# Side-chain substitutions in a minibinder against an Anoxynatronum protein

A tryptophan, set in a helix, was the bulkiest residue of the binding site. It belonged to the target, a gamma-glutamylcyclotransferase family protein from Anoxynatronum, at a site built largely of loops, some acidic and some nonpolar. All structures and binding outcomes below were computed with a model, not measured.

Target sequence, possibly a single domain: MDQSSMEVLVFVYGTLMQGRSNHHYLSNSQRLGEGIVQDYQLYHLGEYPGMVPSVGCQVKGEVYRINETTLAQLDELEDEGGEYRRVKMPVTMAAVTLEEVYSYVYQLPVDEEWAVPLRQQPWSS

Starting 90-residue minibinder: GYHVSRAELERVIAIIRELKAQGMSPREIADEAYRRLAEQLAGSGLSDRELKKIAKQILREAFVELLESGEFSMAEFQAFIGALRRIREQ

Predicted starting complex, target first:
């Protein structure tokens, strides 16, 4: 049987972004550009960030087109089902909103003092 | 996915408390508690990948309870979680 040819979109906002420490996971994927998600707040978590639902907040990041193999690797990196949960969400890129983009939502407690305001985004370590 | 039993959680919480009482940092606690738990799970028939994921989940749940009880600070909690993430990346 053929290999899966499914491709999906992913929004990344931390160590997977271009020029960041884990970007190599996306080296064979197509970068579509910069994007913004609504109703999430970004937090510093030490050496990496996480975002959690927060009405009225925004997170800046990048959108990639990836295959199933890459998606599985990202799920493992983010410990999907534990530290992060993979969720579909709308992402706005320039004048278009992509309705079905995966991203990783942080599931553990956060410190409100470590919230990253929009003007300090995209995240940098 | 894996469901963490109350008994497993209590044993891991006891380990974390013991290591704290010995003066270990949150990073040292994460490394040592993981080593002990991974050793306990060896021979269970789990793959290395499954074992790592389950061990980390138990440790995260244990530390959330210790954070919520006030036994550890948020700074200590985040140091612990950061150390667990580095284990995954090895």
């Amino acid at each position: 049987m053929d290999q899966s040819s499914m491709e999906v979109l992913v929004f990344v906002y931390g160590t997977l972004m271009q020029g960041r420490s884990n970007h190599h996971y996306l080296s064979n994927s197509q970068r579509l550009g910069e994007g913004i998600v609504q109703d999430y707040q970004l937090y510093h978590l030490g050496e990496y960030p996480g975002m959690v639902p927060s009405v009225g907040c925004q997170v800046k990041g990048e959108v990639y087109r990836i295959n199933e193999t890459t998606l599985a690797q990202l799920d493992e990196l983010e410990d999907e089902g534990g530290e992060y949960r993979r969720v579909k969400m709308p992402v706005t890129m320039a004048a278009v909103t992509l309705e079905e983009v995966y991203s990783y939502v942080y599931q553990l407690p956060v410190d409100e003092e470590w919230a990253v305001p929009l003007r300090q985004q995209p995240w940098s370590s | 996915g894996y469901h963490v039993s109350r008994a497993e959680l209590e044993r891991v919480i006891a380990i974390i408390r013991e290591l704290k009482a010995q003066g270990m940092s949150p990073r040292e606690i994460a490394d040592e508690a993981y080593r002990r738990l991974a050793e306990q799970l060896a021979g269970s028939g789990l793959s290395d990948r499954e074992l790592k994921k389950i061990a980390k989940q138990i440790l995260r749940e244990a530390f959330v309870e210790l954070l919520e009880s006030g036994e550890f600070s948020m700074a200590e909690f985040q140091a612990f979680i950061g150390a667990l993430r580095r284990i995954r990346e090895q």

The binder approached mainly through helices 3 and 4. Its Lys53 and Arg60 formed salt bridges with the target's Asp79, and its Arg85 with the target's Glu78. Binder residues Leu67, Met74, Phe77 and Ile81 covered the target loop running from Leu108 to Asp111. Each design was made from, and compared with, the best so far, called the current lead.

## Glutamine 78 to arginine

Changing glutamine 78 to arginine, in binder helix 4, raised computed binding. The glutamine had only grazed the target's His44, Leu45, Asp111 and Trp114. Arginine hydrogen-bonded to the His44 backbone and lay against Leu45 and Trp114, while binder Met74 also gained contact with Trp114. Arginine probably suited this spot because its long stem can cover nonpolar surface while its tip donates hydrogen bonds. This design became the current lead.

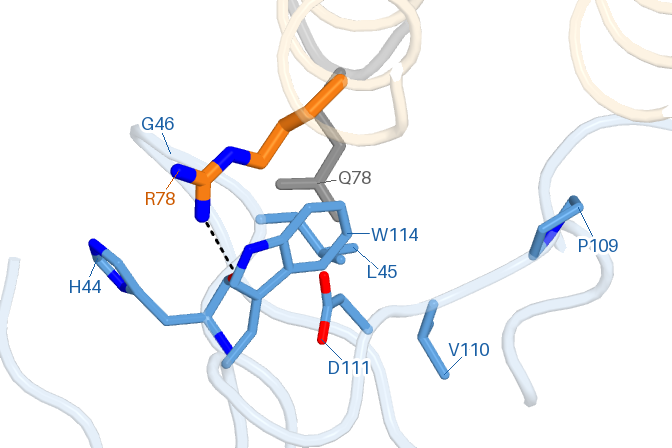
Glutamine 78 (old, gray) to arginine (new, orange), with target residues in blue, including His44, Leu45 and Trp114. Only one of the repeated predictions is pictured each time, with dashes for its possible hydrogen bonds; the text goes by what most predictions agree on, which may be fewer bonds.

## Alanine 75 to aspartate

With alanine 75 changed to aspartate, also in helix 4, the design came out ahead in the prediction. Both side chains merely brushed the target's Trp114, so the contacts did not explain the gain. Aspartate near the start of a helix can stabilize it, which is one possible reason. Asp75 joined Arg78 in the current lead.

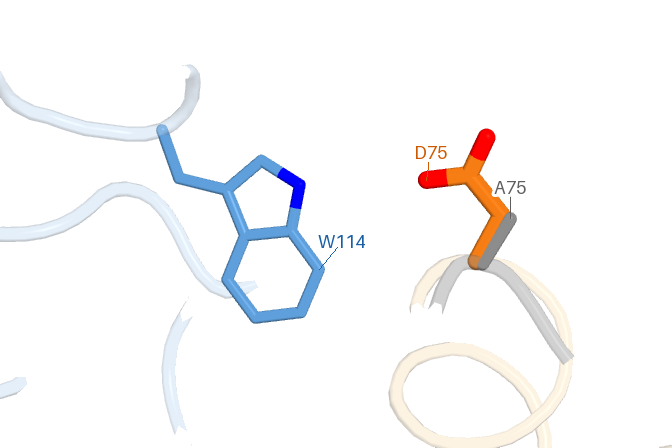
Alanine 75 to aspartate, beside target Trp114.

## Glutamate 89 to leucine

Substituting glutamate 89 to leucine left computed binding about level. Neither residue, in the binder's terminal loop, held a steady contact with the target. Elsewhere, a contact that the current lead made between binder Arg49 and target Glu76 disappeared at no evident cost. The substitution was set aside.

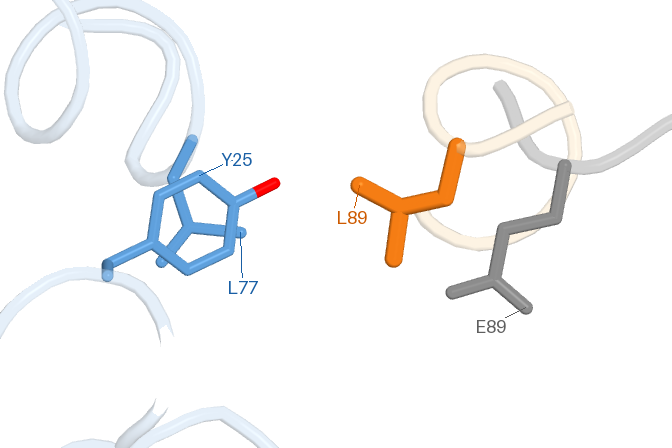
Glutamate 89 to leucine, with target Tyr25 and Leu77.

## Phenylalanine 77 to leucine

Phenylalanine 77 to leucine, in helix 4, made little difference to the prediction. The aromatic ring had rested on the target's Leu108 and Pro109, whereas the smaller leucine reached only Pro109. Partial nonpolar cover apparently sufficed. The current lead kept phenylalanine.

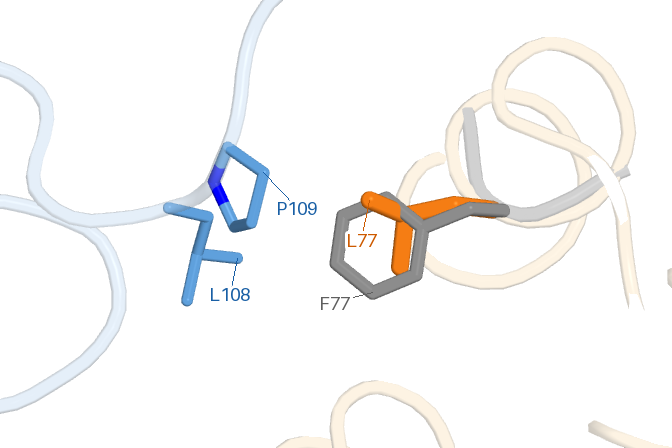
Phenylalanine 77 to leucine, next to target Leu108 and Pro109.

## Valine 64 to isoleucine and arginine 78 to glutamate

The design combining valine 64 to isoleucine with arginine 78 to glutamate fell far behind in the prediction, and the model could not place it reliably. Val64, in helix 3, had only skimmed the target's Pro109. Glutamate at 78 could not donate arginine's hydrogen bond and would bring negative charge to an acidic site. That made it the likelier cause, although the pair did not separate the effects. Neither was kept.

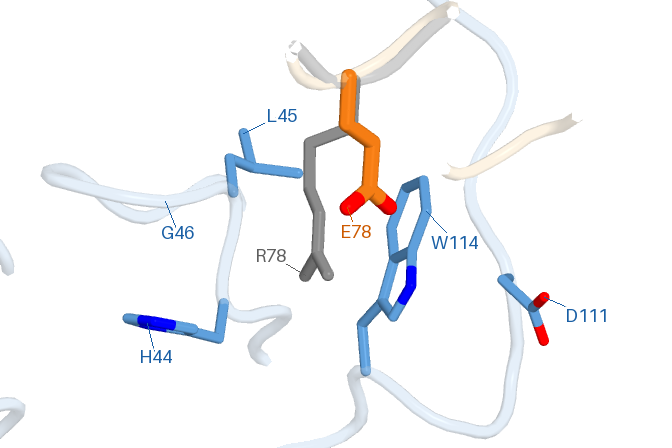
Arginine 78 to glutamate, laid onto the earlier design's pose, near target His44, Leu45, Asp111 and Trp114.

## Arginine 78 to valine

Arginine 78 to valine made the binder much less likely to bind, by the model, and no dependable pose emerged. Short, branched valine presumably lacked the reach to cover the target's Leu45 and Trp114, and its side chain could not hydrogen-bond to His44. Arginine stayed.

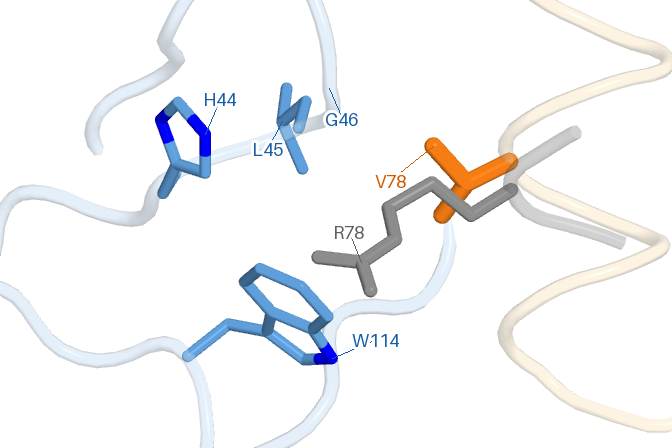
Arginine 78 to valine, with target His44, Leu45 and Trp114.

## Phenylalanine 63 to arginine

Computed binding dropped sharply on changing phenylalanine 63 to arginine in helix 3. Neither side chain steadily touched the target, yet the interface shifted. Binder Lys53 lost its bonds to the target's Asp79 and Glu80, and binder Arg88 replaced Arg85 as the partner of target Glu83. Phe63 may have supported the binder's own helical packing, which a charge would disturb. The substitution was discarded.

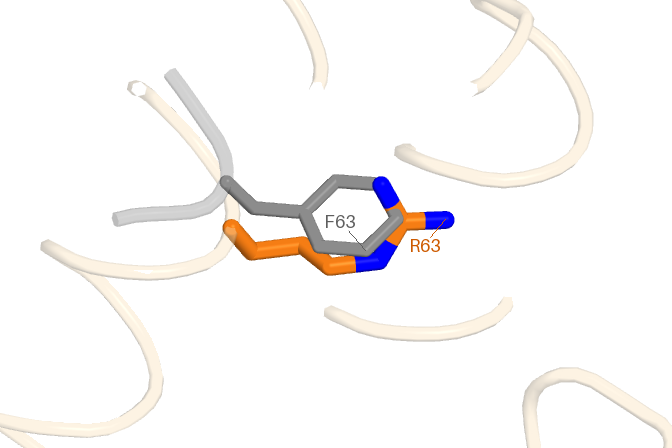
Phenylalanine 63 to arginine, with no target residue near enough to draw.

## Arginine 78 to leucine

With arginine 78 changed to leucine, the design came out well behind in the prediction. Leucine barely reached the target's Leu45, Pro109 and Asp111, and both the His44 hydrogen bond and the Trp114 packing were gone. Binder Met74 slipped off target Pro109, and binder Asp75 came close to the like-charged target Asp111. Nonpolar character alone seemed insufficient, and the current lead stood.

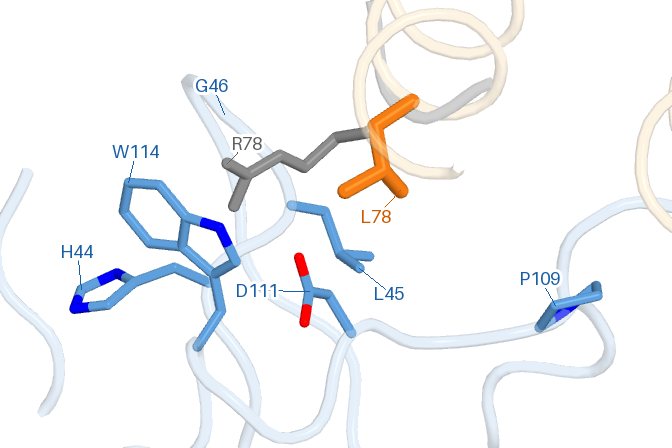
Arginine 78 to leucine, among target His44, Leu45, Pro109, Asp111 and Trp114.

## Arginine 88 to tyrosine

The substitution of arginine 88 to tyrosine, in the terminal loop, scarcely moved computed binding. In the current lead this arginine only grazed the target's Leu77, and tyrosine found no steady partner. Binder Lys53 lost its bonds to target Asp79 and Glu80, while binder Lys56 settled against Asp79, perhaps compensating. Tyrosine was not adopted.

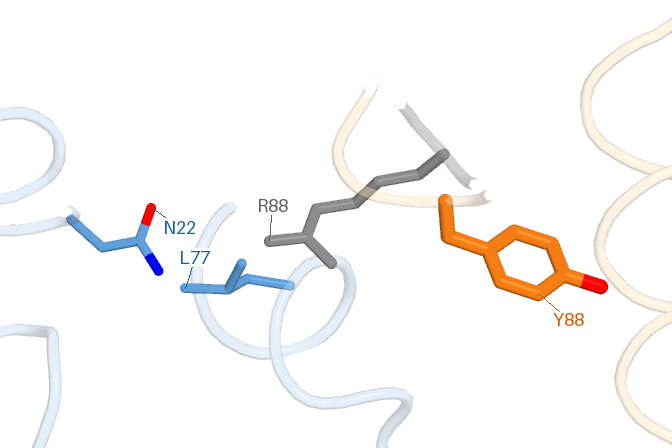
Arginine 88 to tyrosine, with target Asn22 and Leu77.

## Arginine 85 to leucine and arginine 88 to lysine

Together, arginine 85 to leucine and arginine 88 to lysine sent computed binding far down and left the pose uncertain. Arg85, in helix 4, had lain against the target's Tyr48 and formed salt bridges with its Glu78 and Glu83, which leucine cannot do. Because position 88 had tolerated tyrosine, suspicion fell on position 85, though it was not tested alone. Both arginines remained.

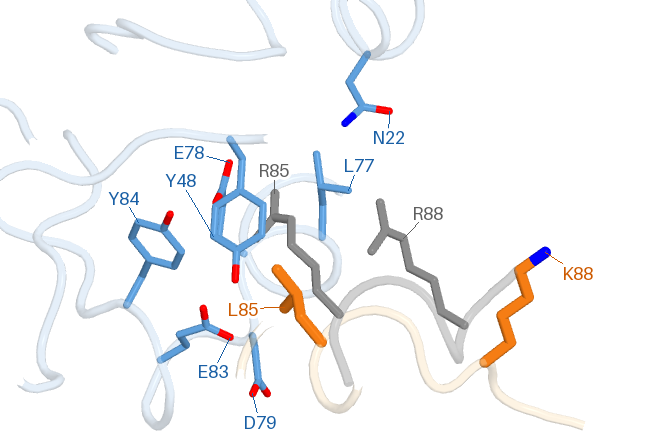
Arginine 85 to leucine and arginine 88 to lysine, with target residues including Tyr48, Leu77, Glu78 and Glu83.

## Arginine 78 to methionine

By the model, arginine 78 to methionine left the binder far less likely to bind. Methionine still packed against the target's Leu45 and Trp114 but made no hydrogen bond to His44. Other contacts loosened too, including binder Arg60 with target Leu108 and binder Met74 with target Pro109. The result suggested that arginine's charged, hydrogen-bonding tip mattered beyond the packing of its stem. Methionine was rejected.

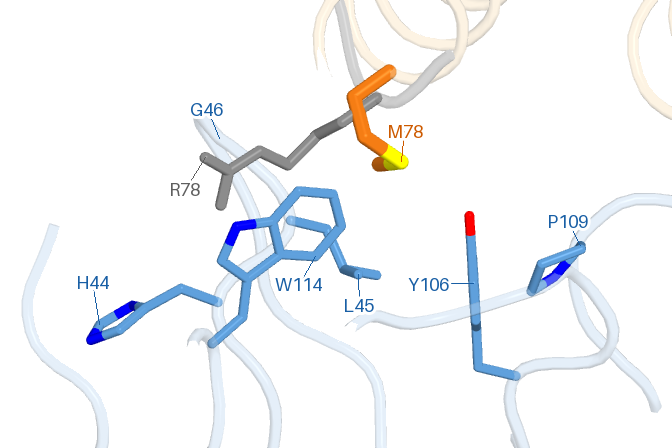
Arginine 78 to methionine, near target His44, Leu45 and Trp114.

## Arginine 78 to glutamine

Reverting arginine 78 to glutamine put the design far behind in the prediction. Glutamine again only brushed the target's His44, Leu45 and Trp114, and binder Met74 lost target Pro109. An amide can donate hydrogen bonds, but this shorter, neutral side chain apparently could not engage the His44 backbone. The current lead was unchanged.

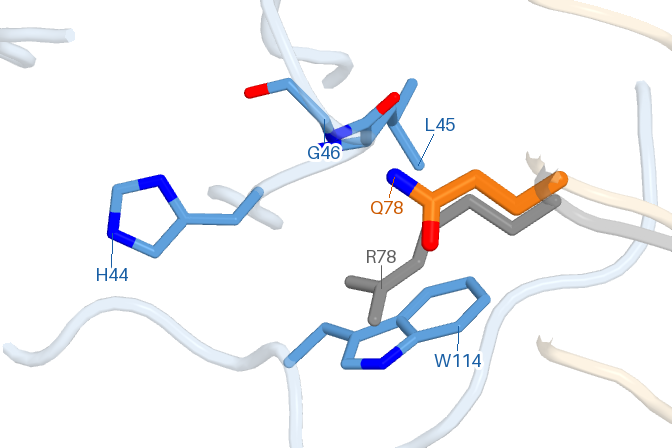
Arginine 78 to glutamine, with target His44, Leu45 and Trp114.

## Valine 64 to arginine

Valine 64 to arginine came out roughly even in the prediction. The longer side chain packed against the target's Pro109, which valine had barely reached, while binder Arg49 lost contact with target Glu76. The added packing brought no net advantage, so valine stayed.

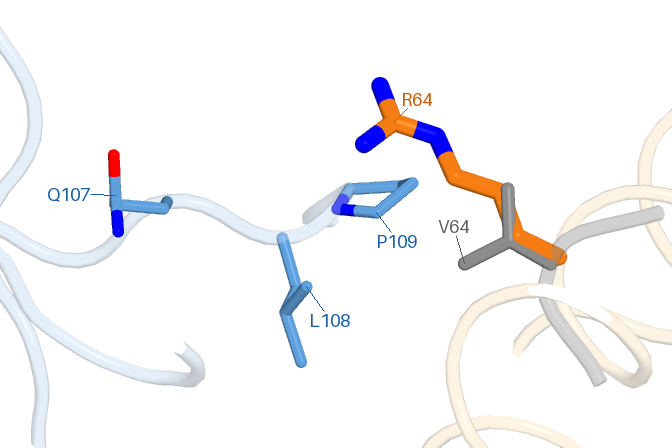
Valine 64 to arginine, beside target Gln107, Leu108 and Pro109.

## Valine 12 to alanine and glutamate 89 to leucine

Computed binding went up when valine 12 to alanine was paired with glutamate 89 to leucine. Neither position steadily contacted the target before or after, and binder Lys53 lost its hydrogen bond to the target's Glu80 backbone, so the contacts offered no explanation. Leu89 alone had been neutral, which pointed to Ala12, in helix 1, or to the combination. Both substitutions entered the current lead.

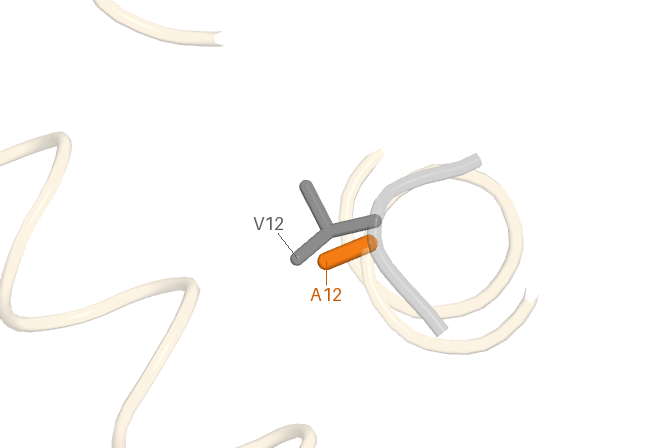
Valine 12 to alanine, with no target residue close enough to appear.

## Lysine 56 to arginine and alanine 62 to glycine

Lysine 56 to arginine with alanine 62 to glycine, both in helix 3, left the prediction essentially unchanged. Arg56 formed a salt bridge with the target's Asp79, which lysine had only grazed, and position 62 stayed out of contact. The bridge may have added little because binder Lys53 and Arg60 already paired with Asp79, or helix-weakening glycine may have offset it. Neither was carried forward.

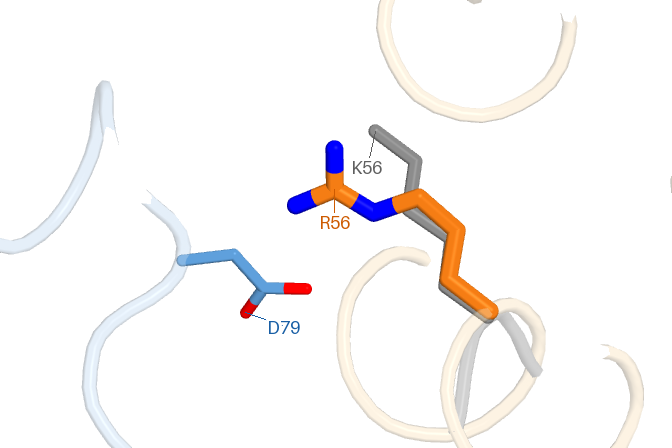
Lysine 56 to arginine, next to target Asp79.

## Alanine 30 to threonine

After alanine 30 was changed to threonine, the design was about as likely to bind as before, by the model. This helix 2 position made no steady target contact with either residue. Binder Leu89 gained contact with target Glu76, and binder Lys53 lost its bridge to target Asp79, without net effect. Alanine was retained.

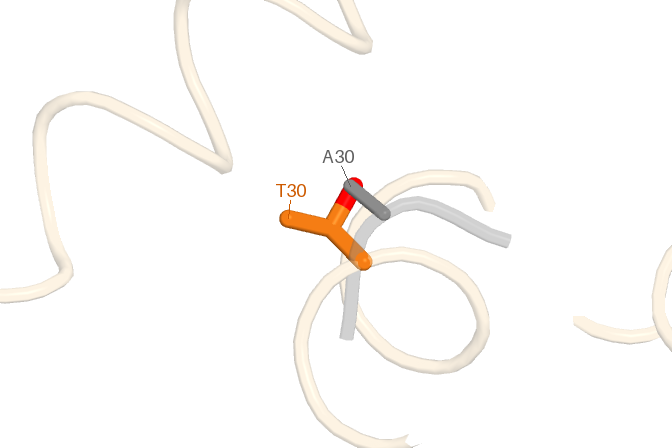
Alanine 30 to threonine, with no target residue within drawing range.

## Serine 73 to threonine

Computed binding held steady with serine 73 changed to threonine. The position lay in the loop before helix 4, where neither small hydroxyl side chain made lasting contact with the target. The current lead kept serine.

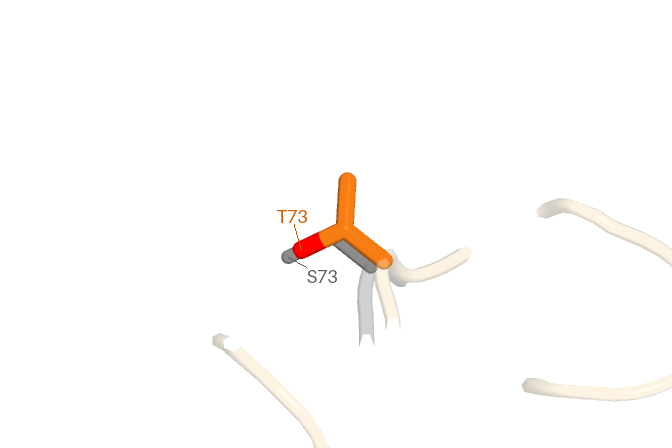
Serine 73 to threonine, with no target residue nearby to show.

## Arginine 60 to histidine and arginine 85 to glycine

Arginine 60 to histidine plus arginine 85 to glycine caused a steep fall in computed binding, with no reliable pose. Arg60 had bridged to the target's Asp79 and packed against its Gly82 and Leu108, while Arg85 had engaged its Tyr48, Glu78 and Glu83. Histidine is shorter and mostly neutral, and glycine has no side chain, so both sets of salt bridges were probably lost. Their separate costs were unknown, and the pair was discarded.

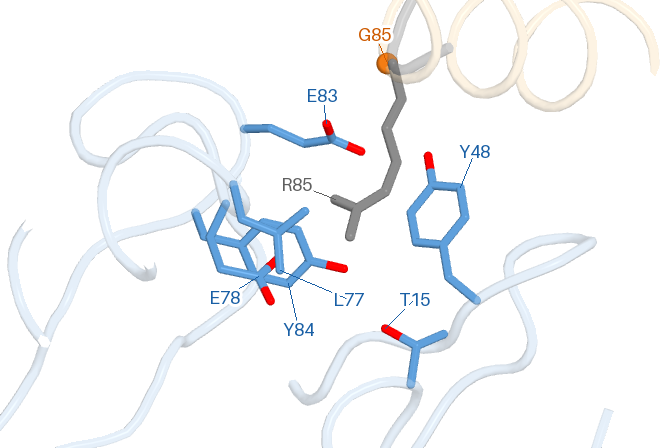
Arginine 85 to glycine, laid onto the earlier design's pose, near target Tyr48, Glu78 and Glu83.

## The resulting binder and its site

The best design carried valine 12 to alanine, alanine 75 to aspartate, glutamine 78 to arginine and glutamate 89 to leucine. It came out far ahead of the starting binder in the prediction, with a confidently modelled interface.

Final sequence: GYHVSRAELERAIAIIRELKAQGMSPREIADEAYRRLAEQLAGSGLSDRELKKIAKQILREAFVELLESGEFSMDEFRAFIGALRRIRLQ

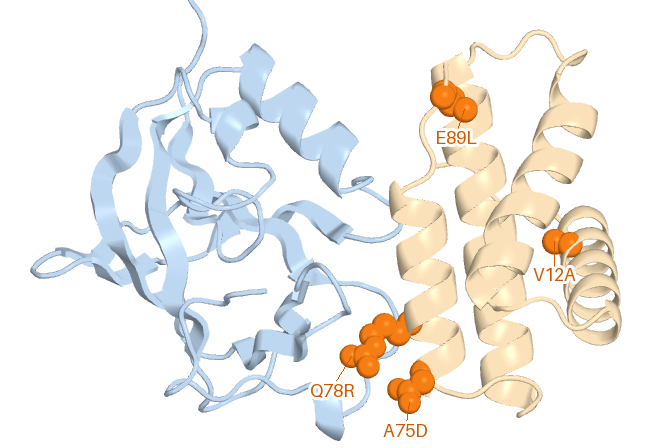
The final complex, with the target pale blue, the binder pale orange and side chains that differ from the start as orange spheres.

Most clearly, the predictions favored arginine at binder position 78, hydrogen-bonding to the target's His44 backbone while covering Leu45 and Trp114. Valine, leucine, methionine and glutamine all fell far short.

The modelled interface also relied on long, positive side chains facing the target's acidic stretch, with binder Arg60 at Asp79 and Arg85 at Glu78 and Glu83, although these were replaced only in paired substitutions. Salt bridges from binder Arg49 and Lys53 appeared more dispensable. Nonpolar side chains at binder positions 67, 74, 77 and 81 covered the loop around the target's Leu108 and Pro109, with leucine tolerated at 77. Asp75, and Ala12 together with Leu89, were favored for reasons the contacts did not reveal.

Above all, the predictions argued against replacing Arg78, stripping positive charge from positions 60 and 85, or putting arginine in place of the binder's Phe63, even though that residue made no steady contact with the target.